# Designing a nanobody against a DUF3244 domain-containing protein

The target is a DUF3244 domain-containing protein from Prevotella sp. P3-122.

Target sequence: MDIYLHFDRTFTELGGVVRTPPAPISVTQSDHVFTFAEYLAGETIEVVSDDTIVYTSIIGEDGTVVVPDDLTGDFTLVLYVGDKMYSAEVEL

Starting nanobody, numbered sequentially along the chain: QVQLQESGGGLVQAGGSLRLSCAASGTISVFSPMGWYRQAPGKQREWVAGIPYGGRAFYADFVKGRFTISRDNAKNTVFLQMNSLKPEDTAVYYCNRIPTVSDGDLGPWGKGTQVTVSS

Predicted starting complex, target first:
């Protein structure tokens, strides 16, 4: 299933200064496995519940991240690319 | 009740240091991405520093390594350590969340804390 990480916010400018938000980042989810484009290898992802990080990982060289099977329910998936934060609501 | 309470400002000579505090209460959590902003007389409010859920903090270019943002999750408090202060740092400093692209207005704001740097 394809999900889209939408530009959420940037840390180097006020939110109101960004004229055109960057395009969403496409990610494939299959159960607890997320597959990113290979150029995102090495970037950090976080799984957030109630504003608390419950899991964090580095995107693998093949573009994959495997989230632990014991995390179930609704979460926010967060990706950092430079000073930009992208996010989506996901079900695990 | 007041949801954001800034403190720690004051009058300091150039080259001095101050530590600002931001106590959050009610529905505001310092676990979410938080930031410091400032507004000098006659200027628009500007972002100073931000701290995400995790990872490293981010700073405006004018900070040039002089300020450090941090938080204490147990106390629901965010800090701004300001070193090597310059007269151009004179402003009222505010804390608030870092807005998302969908946020229209960050309000409400706290009263802020005045920082005055004399030459």
């Amino acid at each position: 299933m394809d999900i889209y990480l939408h530009f959420d916010r940037t840390f180097t400018e006020l939110g109101g200064v960004v004229r055109t938000p960057p395009a969403p980042i496409s990610v494939t989810q299959s159960d607890h496995v997320f597959t990113f484009a290979e150029y995102l290898a090495g970037e950090t992802i976080e799984v957030v519940s109630d504003d608390t990080i419950v899991y964090t990982s580095i995107i693998g060289e093949d573009g994959t991240v495997v989230v632990p099977d014991d995390l179930t329910g609704d979460f926010t998936l967060v990706l950092y690319v430079g000073d930009k934060m992208y996010s989506a609501e996901v079900e695990l | 009740q007041v949801q954001l309470q800034e403190s720690g400002g004051g009058l300091v000579q150039a080259g001095g240091s101050l530590r600002l505090s931001c106590a959050a209460s009610g529905t505001i959590s310092v676990f979410s991405p938080m930031g410091w902003y400032r507004q000098a007389p006659g200027k628009q409010r500007e972002w100073v520093a931000g701290i995400p859920y995790g990872g490293r903090a981010f700073y405006a270019d004018f900070v040039k390594g002089r300020f450090t943002i941090s938080r204490d999750n147990a106390k629901n408090t965010v800090f701004l350590q300001m070193n090597s202060l310059k007269p151009e740092d004179t402003a009222v400093y505010y804390c608030n969340r870092i807005p998302t692209v969908s946020d229209g207005d960050l309000g409400p704001w706290g009263k802020g804390t005045q920082v005055t740097v004399s030459s």

All structures and effects on binding here are computed predictions, not measurements.

## Glycine 54 to asparagine, valine 101 to alanine

The binder's Gly54, in CDR2, grazes target Glu46, Ile53 and Tyr80. Its Val101, in CDR3, rests on target Phe7 and pairs backbones with Asp8. True or false: with these changes, predicted binding falls below the starting design's.

True, and no reliable pose emerges. Alanine can still pair backbones but may cover too little of Phe7.

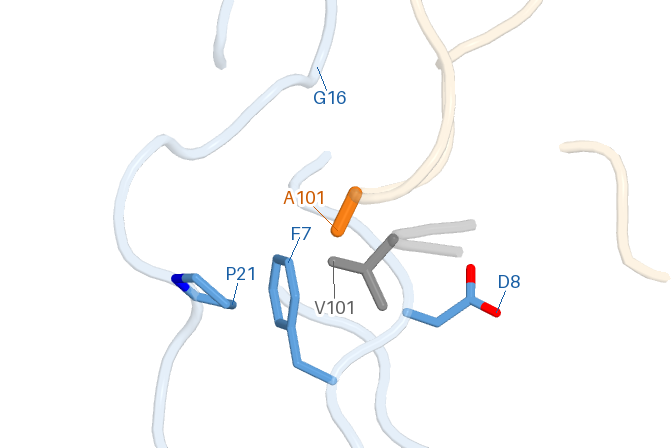
Valine 101 to alanine near target Phe7 and Asp8, with old side chains gray, new ones orange and target residues blue. Here and below, any dashes link polar atoms that lie close in one sampled model; the text goes by what most predictions agree on, which may be fewer bonds.

## Serine 29 to aspartate, glycine 54 to valine

Binder Ser29, in CDR1, brushes target Asp51, and Gly54 makes only glancing contacts. Is this design predicted to be stronger or weaker than the starting one?

Neither, so the starting design stays. The pose is different: Asp29 hydrogen-bonds to the backbone of target Ile53, while Val54 bonds through its backbone to target Thr44 and lies against Thr56, Ser57 and Ile58. This seems to trade one fit for a comparable one.

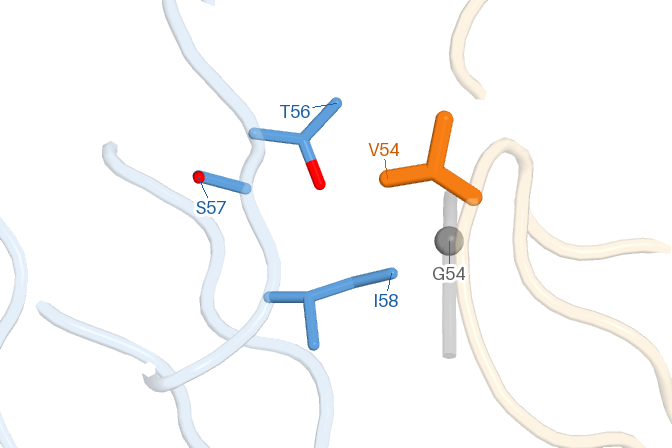
Glycine 54 to valine near target Thr56, Ser57 and Ile58, with the old binder laid onto the new pose.

## Isoleucine 98 to asparagine, threonine 100 to isoleucine

In CDR3, binder Ile98 lies against target Arg9 and Phe11, its backbone hydrogen-bonding to Arg9. Binder Thr100 touches target Asp8. Could these changes tighten the modelled hold?

No, it loosens, and the pose is uncertain. A polar group beside Phe11 and a greasy one beside Asp8 may both be mismatches.

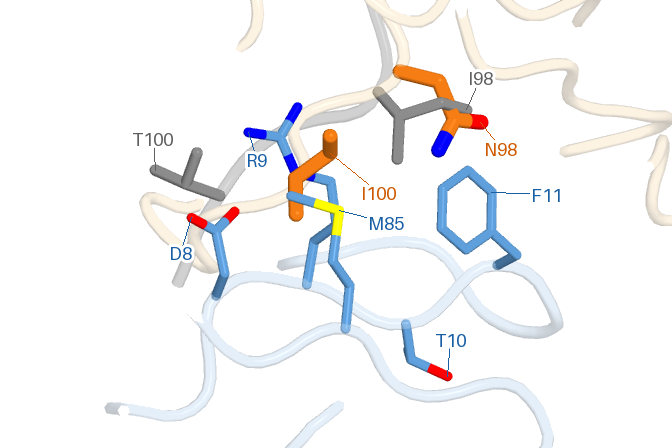
Isoleucine 98 to asparagine and threonine 100 to isoleucine, overlaid on the earlier pose near target Asp8, Arg9 and Phe11.

## Tyrosine 53 to proline, glycine 54 to threonine

Binder Tyr53 covers target Val48, Asp51, Ile53, Val78 and Met85, while its neighbor Gly54 contributes little contact. Are these changes likely to make the binder stickier?

No, it is predicted to be less sticky, with no dependable pose. Proline removes a broad ring from a mostly hydrophobic patch and may also distort CDR2.

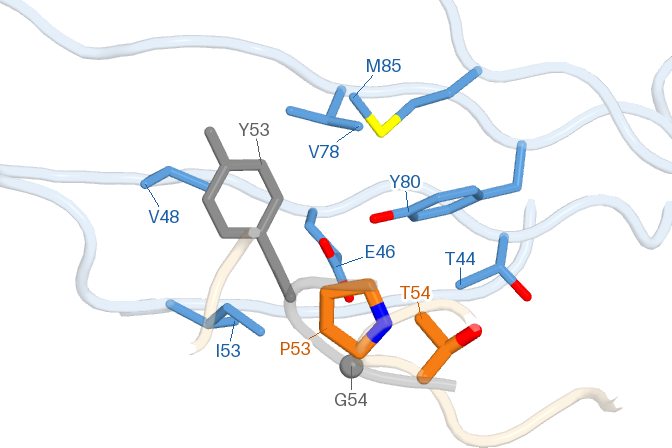
Tyrosine 53 to proline and glycine 54 to threonine near target Val48, Ile53, Val78 and Met85.

## Valine 30 to tyrosine, glycine 54 to asparagine

Binder Val30, in CDR1, has no consistent partner, and Gly54 just reaches target Glu46, Ile53 and Tyr80. True or false: these changes weaken predicted binding.

False; it improves, and both changes carry forward. The pose shifts. Tyr30 settles on target Val48, Asp51, Ile53 and Val78 and hydrogen-bonds to Glu46 and Tyr80. Asn54 also bonds to Glu46.

Binder Phe31 leaves target Asp51 for Thr76 and Met85, adding a backbone bond to Arg9. Binder Tyr53 loses target Val48, and binder Pro52 loses target Tyr80. Tyrosine plausibly suits this hydrophobic patch with a polar rim, though the two changes share the credit.

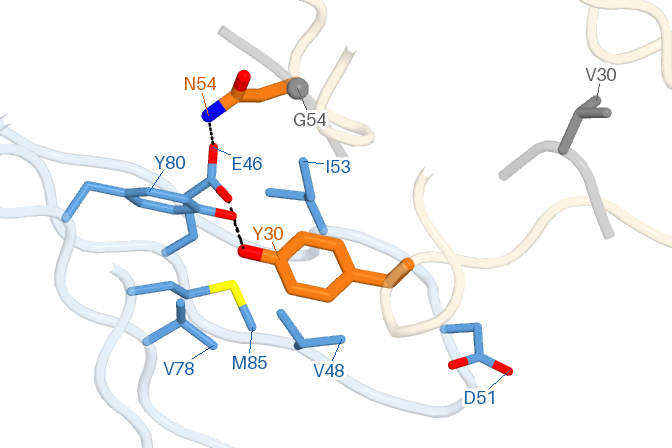
Valine 30 to tyrosine and glycine 54 to asparagine near target Glu46, Val48 and Tyr80, with the old binder laid onto the new pose.

## Tyrosine 30 to serine, phenylalanine 58 to tyrosine, proline 99 to leucine

Binder Tyr30 fills the patch around target Val48. Binder Phe58, in CDR2, meets target Phe11, Gly82 and Asp83, and binder Pro99 skims target Arg9 and Leu14 through Gly16. Is this design predicted to be stronger or weaker than the best design so far?

Much weaker, with no clear pose. Serine has a hydroxyl but lacks tyrosine's reach and surface, which may be the main cost.

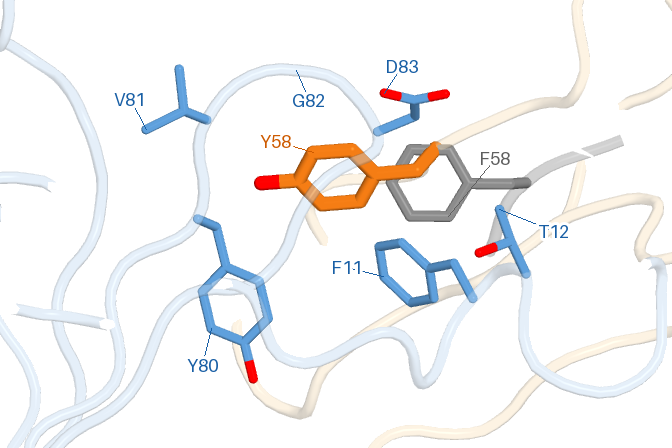
Phenylalanine 58 to tyrosine near target Phe11, Gly82 and Asp83.

## Tyrosine 30 to leucine, phenylalanine 58 to leucine

Binder Tyr30 hydrogen-bonds to target Glu46 and Tyr80, and binder Phe58 leans on target Phe11. Could two leucines give a tighter predicted hold?

No, a far looser one, and the model cannot place the binder reliably. Leucine is hydrophobic, but probably replaces neither the broad rings nor tyrosine's hydrogen bonds.

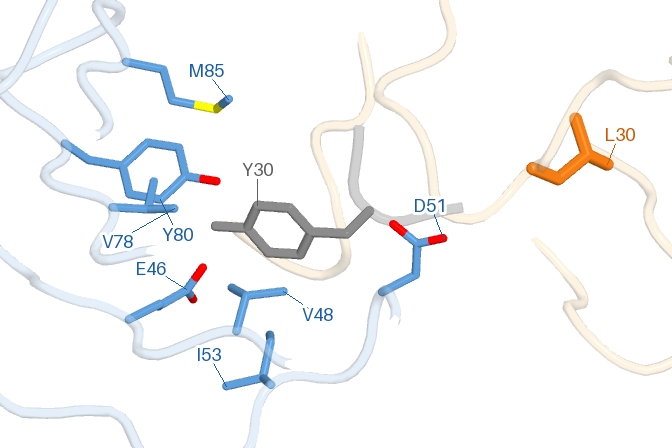
Tyrosine 30 to leucine, overlaid on the earlier pose near target Glu46, Val48 and Tyr80.

## Tyrosine 30 to methionine, proline 52 to glycine

Binder Tyr30 spans target Val48, Ile53 and Val78, while binder Pro52, in CDR2, touches target Phe11. Is this pair likely to make the binder stickier?

No, the prediction is less sticky, with an unresolved pose. Methionine lacks the bonding hydroxyl, and glycine may leave a gap beside Phe11.

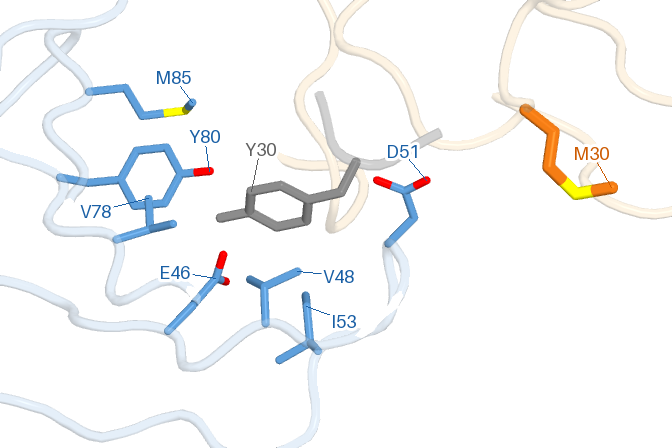
Tyrosine 30 to methionine, overlaid on the earlier pose near target Val48, Ile53 and Val78.

## Tyrosine 30 to isoleucine, proline 33 to glutamine

Binder Tyr30 links to target Glu46 and Tyr80. Binder Pro33, also in CDR1, sits against target Arg9 and Phe11. True or false: this design is expected to bind less well than the best design so far.

True, and its pose is doubtful. Isoleucine cannot make tyrosine's side-chain bonds, and glutamine may fit Phe11 less snugly than compact proline.

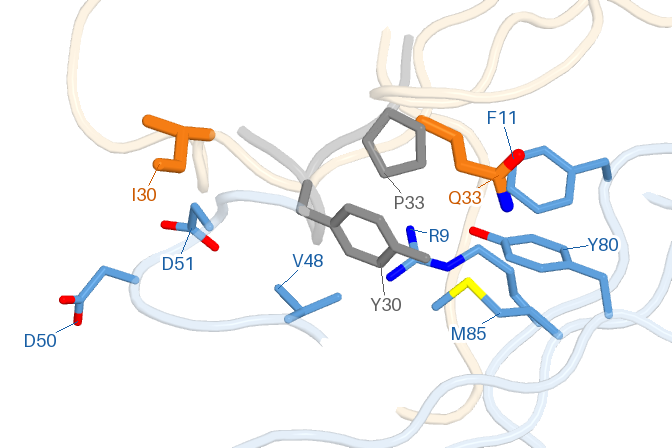
Tyrosine 30 to isoleucine and proline 33 to glutamine, overlaid on the earlier pose near target Arg9, Phe11 and Tyr80.

## Serine 29 to asparagine, proline 52 to arginine

Binder Ser29 grazes target Asp51, and binder Pro52 rests on target Phe11. Is the resulting binder predicted to be stronger or weaker?

Far weaker, with no trustworthy pose. A long, charged arginine may crowd the space beside Phe11, although its effect is not isolated.

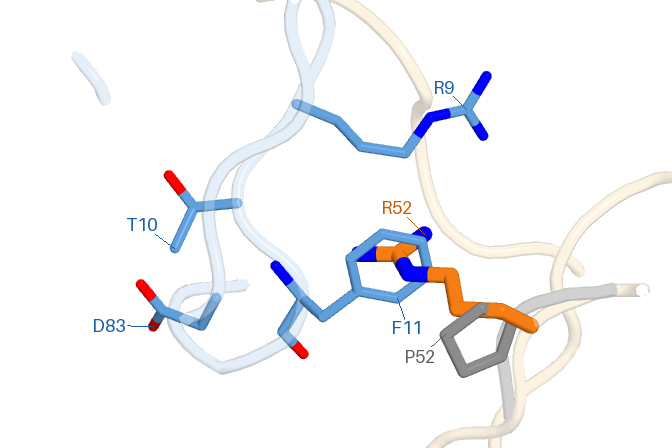
Proline 52 to arginine, overlaid on the earlier pose near target Arg9, Phe11 and Asp83.

## Phenylalanine 31 to tyrosine, tyrosine 53 to leucine, glycine 104 to alanine

Binder Phe31 contacts target Val48, Thr76, Val78 and Met85 and bonds through its backbone to Arg9. Binder Tyr53 touches target Ile53, and binder Gly104, in CDR3, brushes target Gly15 and Gly16. Could these changes tighten the modelled hold?

No, it is looser, and the pose is unclear. One possibility is that a hydroxyl at position 31 fits poorly in largely nonpolar surroundings.

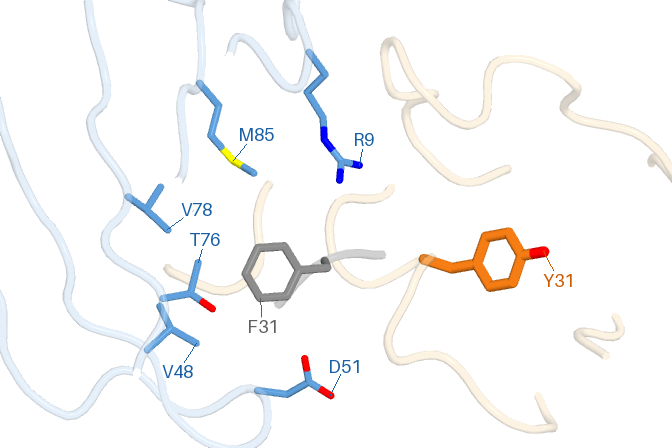
Phenylalanine 31 to tyrosine, overlaid on the earlier pose near target Thr76, Val78 and Met85.

## Serine 29 to tyrosine, proline 52 to valine, phenylalanine 58 to asparagine

Binder Ser29 only skims target Asp51, while binder Pro52 and Phe58 both meet target Phe11. Are these changes likely to make the binder stickier?

No, it is predicted to be much less sticky, without a settled pose. Altering two partners of Phe11, one to a small polar residue, probably disrupts the packing there.

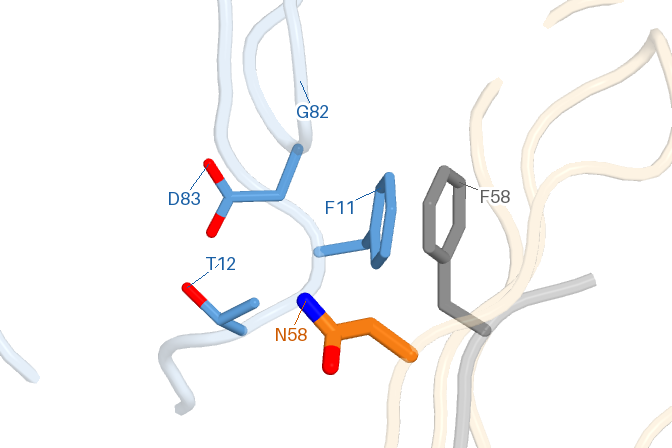
Phenylalanine 58 to asparagine near target Phe11, Gly82 and Asp83.

## Phenylalanine 58 to glycine, threonine 100 to methionine

Binder Phe58 lies against target Phe11, Gly82 and Asp83, and binder Thr100 against target Asp8. True or false: these changes lower predicted binding.

True, by a wide margin, and no reliable pose remains. Glycine likely leaves a hole where the ring sat, and methionine offers little to an acidic neighbor.

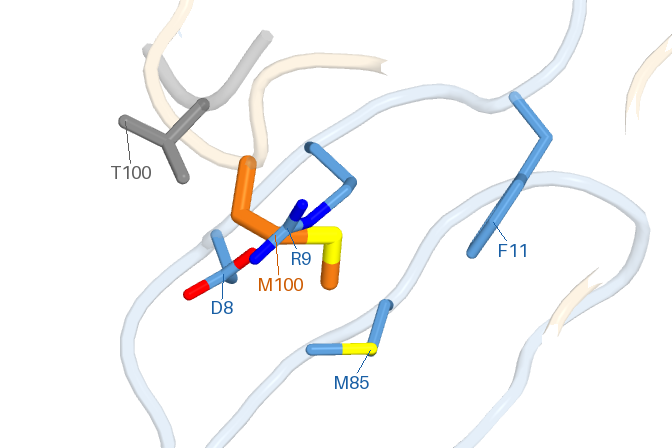
Threonine 100 to methionine, overlaid on the earlier pose near target Asp8 and Arg9.

## Serine 32 to asparagine, proline 52 to alanine, phenylalanine 58 to tyrosine

Binder Ser32, in CDR1, has no regular partner. Binder Pro52 and Phe58 share target Phe11, with Phe58 also reaching Gly82 and Asp83. Is this design predicted to be stronger or weaker than the best design so far?

Stronger, and all three changes carry forward. Asn32 grazes target Arg9 and Ala52 keeps Phe11. Tyr58 meets target Phe11, Thr12 and Asp83 and hydrogen-bonds to the Gly82 backbone. Binder Tyr30 adds a backbone bond to target Asp51, and binder Arg56 reaches target Tyr80.

Keeping a ring while adding a polar tip may help. Since Tyr58 appears here in a gain, its earlier loss more likely reflects the accompanying changes.

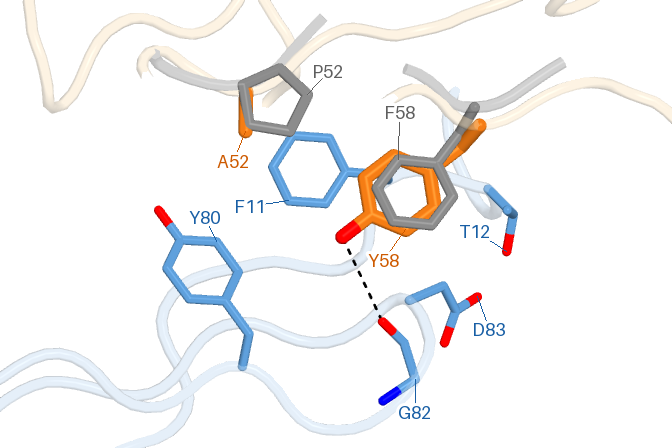
Proline 52 to alanine and phenylalanine 58 to tyrosine near target Phe11, Thr12 and Gly82.

## Serine 29 to glycine, threonine 100 to histidine

Binder Ser29 lightly touches target Asp51, and binder Thr100 rests on target Asp8. Could this pair give a tighter predicted hold?

Yes, much tighter, and both changes are kept. Gly29 still only brushes Asp51, while His100 covers target Asp8 and Arg9. Binder Ala52 gains target Tyr80, binder Pro99 gains target Gly15, and binder Tyr53 bonds to the target Asp51 backbone, though binder Tyr58 loses its bond to target Gly82.

A polar ring may suit the charged pair better than isoleucine or methionine, and glycine may help CDR1 settle.

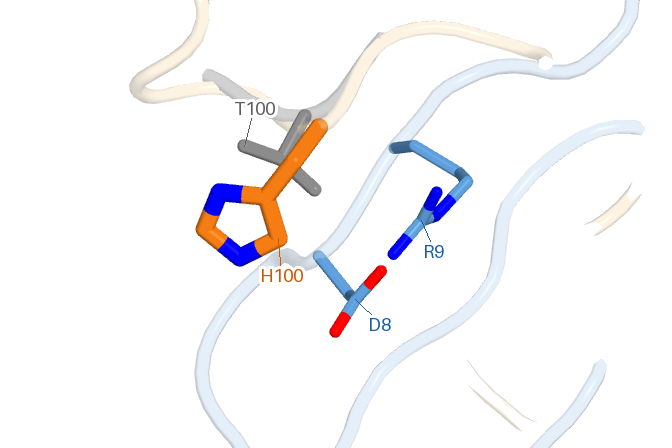
Threonine 100 to histidine near target Asp8 and Arg9.

## Glycine 29 to aspartate, arginine 56 to leucine, isoleucine 98 to leucine

Binder Gly29 skims target Asp51, binder Arg56 leans on target Tyr80, and binder Ile98 contacts target Arg9 and Phe11. Are these changes likely to make the binder stickier?

No, far less sticky in the prediction. Asp29 presses a negative charge against Asp51. Leu56 keeps Tyr80, while Leu98 keeps Phe11 and the backbone bond to Arg9 but stops packing against Arg9.

Binder Tyr30 loses target Met85 and its backbone bond to Asp51, and binder Trp47 loses its bond to the target Phe11 backbone. New contacts from Trp47 to target Leu14 and binder His100 to target Asp8 apparently cannot compensate. Repulsion is a plausible cause; the earlier, tolerated Asp29 sat in a different pose.

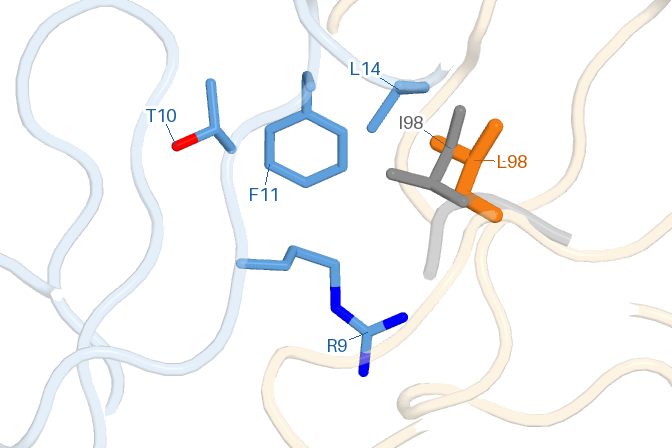
Isoleucine 98 to leucine near target Arg9 and Phe11.

## Tyrosine 30 to phenylalanine, phenylalanine 31 to tyrosine

Binder Tyr30 covers the patch around target Val48 and bonds to Glu46, Tyr80 and Asp51. Binder Phe31 lies on target Thr76, Val78 and Met85 and bonds to Arg9. True or false: this swap weakens predicted binding.

True, greatly. Both rings now rest only on target Asp51, and binder Val101 loses target Pro21. The hydroxyl seems useful at position 30, unwelcome at 31, or both.

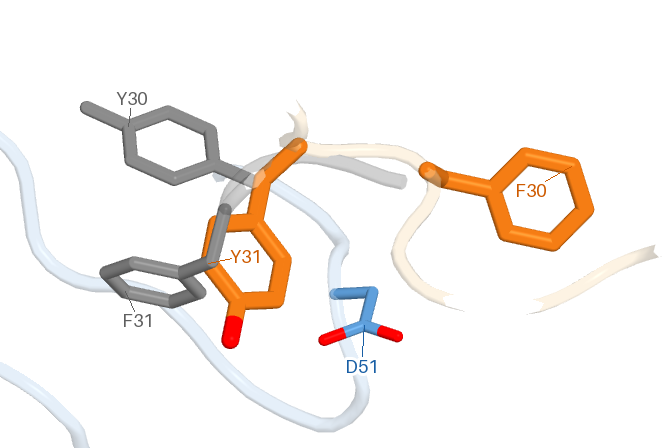
Tyrosine 30 to phenylalanine and phenylalanine 31 to tyrosine near target Asp51, with the old binder laid onto the new pose.

## Proline 33 to glutamate, tyrosine 58 to valine

Binder Pro33 touches target Arg9 and Phe11, and binder Tyr58 meets target Phe11, Thr12 and Asp83. Is this design predicted to be stronger or weaker than the best design so far?

Much weaker, with an uncertain pose. Glutamate could in principle pair with Arg9, but both changes probably strip packing from Phe11.

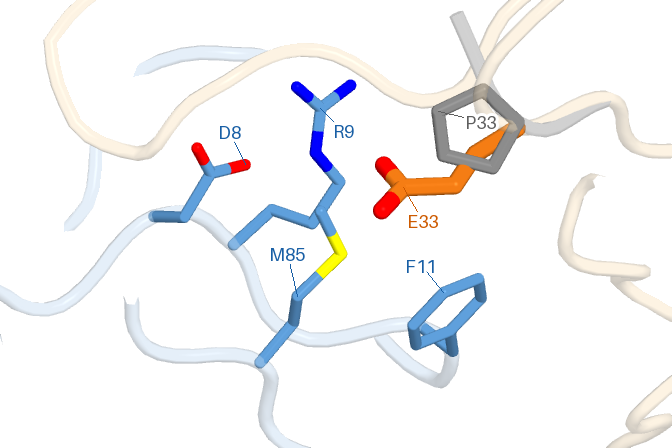
Proline 33 to glutamate, overlaid on the earlier pose near target Arg9 and Phe11.

## What does this target want from a binder?

The best design overall carries Gly29, Tyr30, Asn32, Ala52, Asn54, Tyr58 and His100. It is predicted to bind far better than the starting design, with a confidently modelled interface.

Its sequence: QVQLQESGGGLVQAGGSLRLSCAASGTIGYFNPMGWYRQAPGKQREWVAGIAYNGRAYYADFVKGRFTISRDNAKNTVFLQMNSLKPEDTAVYYCNRIPHVSDGDLGPWGKGTQVTVSS

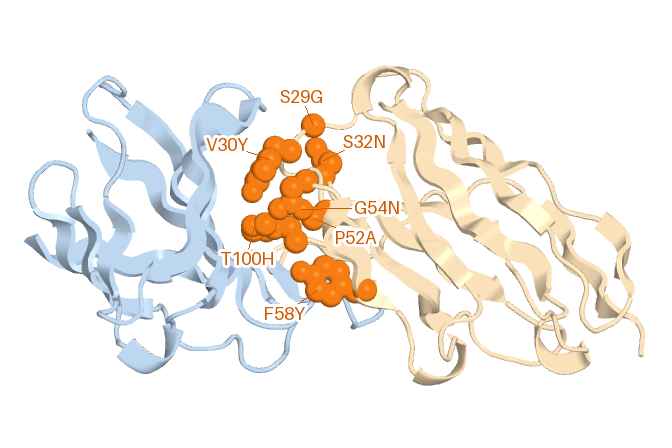
The final complex, with the target pale blue, the binder pale orange and changed side chains as orange spheres.

Because changes came in groups, single-position preferences are inferences. On the target's Val48, Ile53, Val78 and Met85 patch, the predictions favor binder Tyr30 and Phe31, with Tyr30 and Asn54 hydrogen-bonding to target Glu46. Around target Phe11, they favor compact binder residues at 33 and 52, an aromatic ring at 58, and the retained Trp47 and Ile98. Along the target's Phe7 to Arg9 strand, they favor a polar ring at binder position 100 and backbone bonds from Ile98 and Val101.

They disfavor replacing binder Tyr30, adding a hydroxyl at 31, losing the ring at 58, putting long polar or charged side chains at 33 or 52, and placing an acid against target Asp51.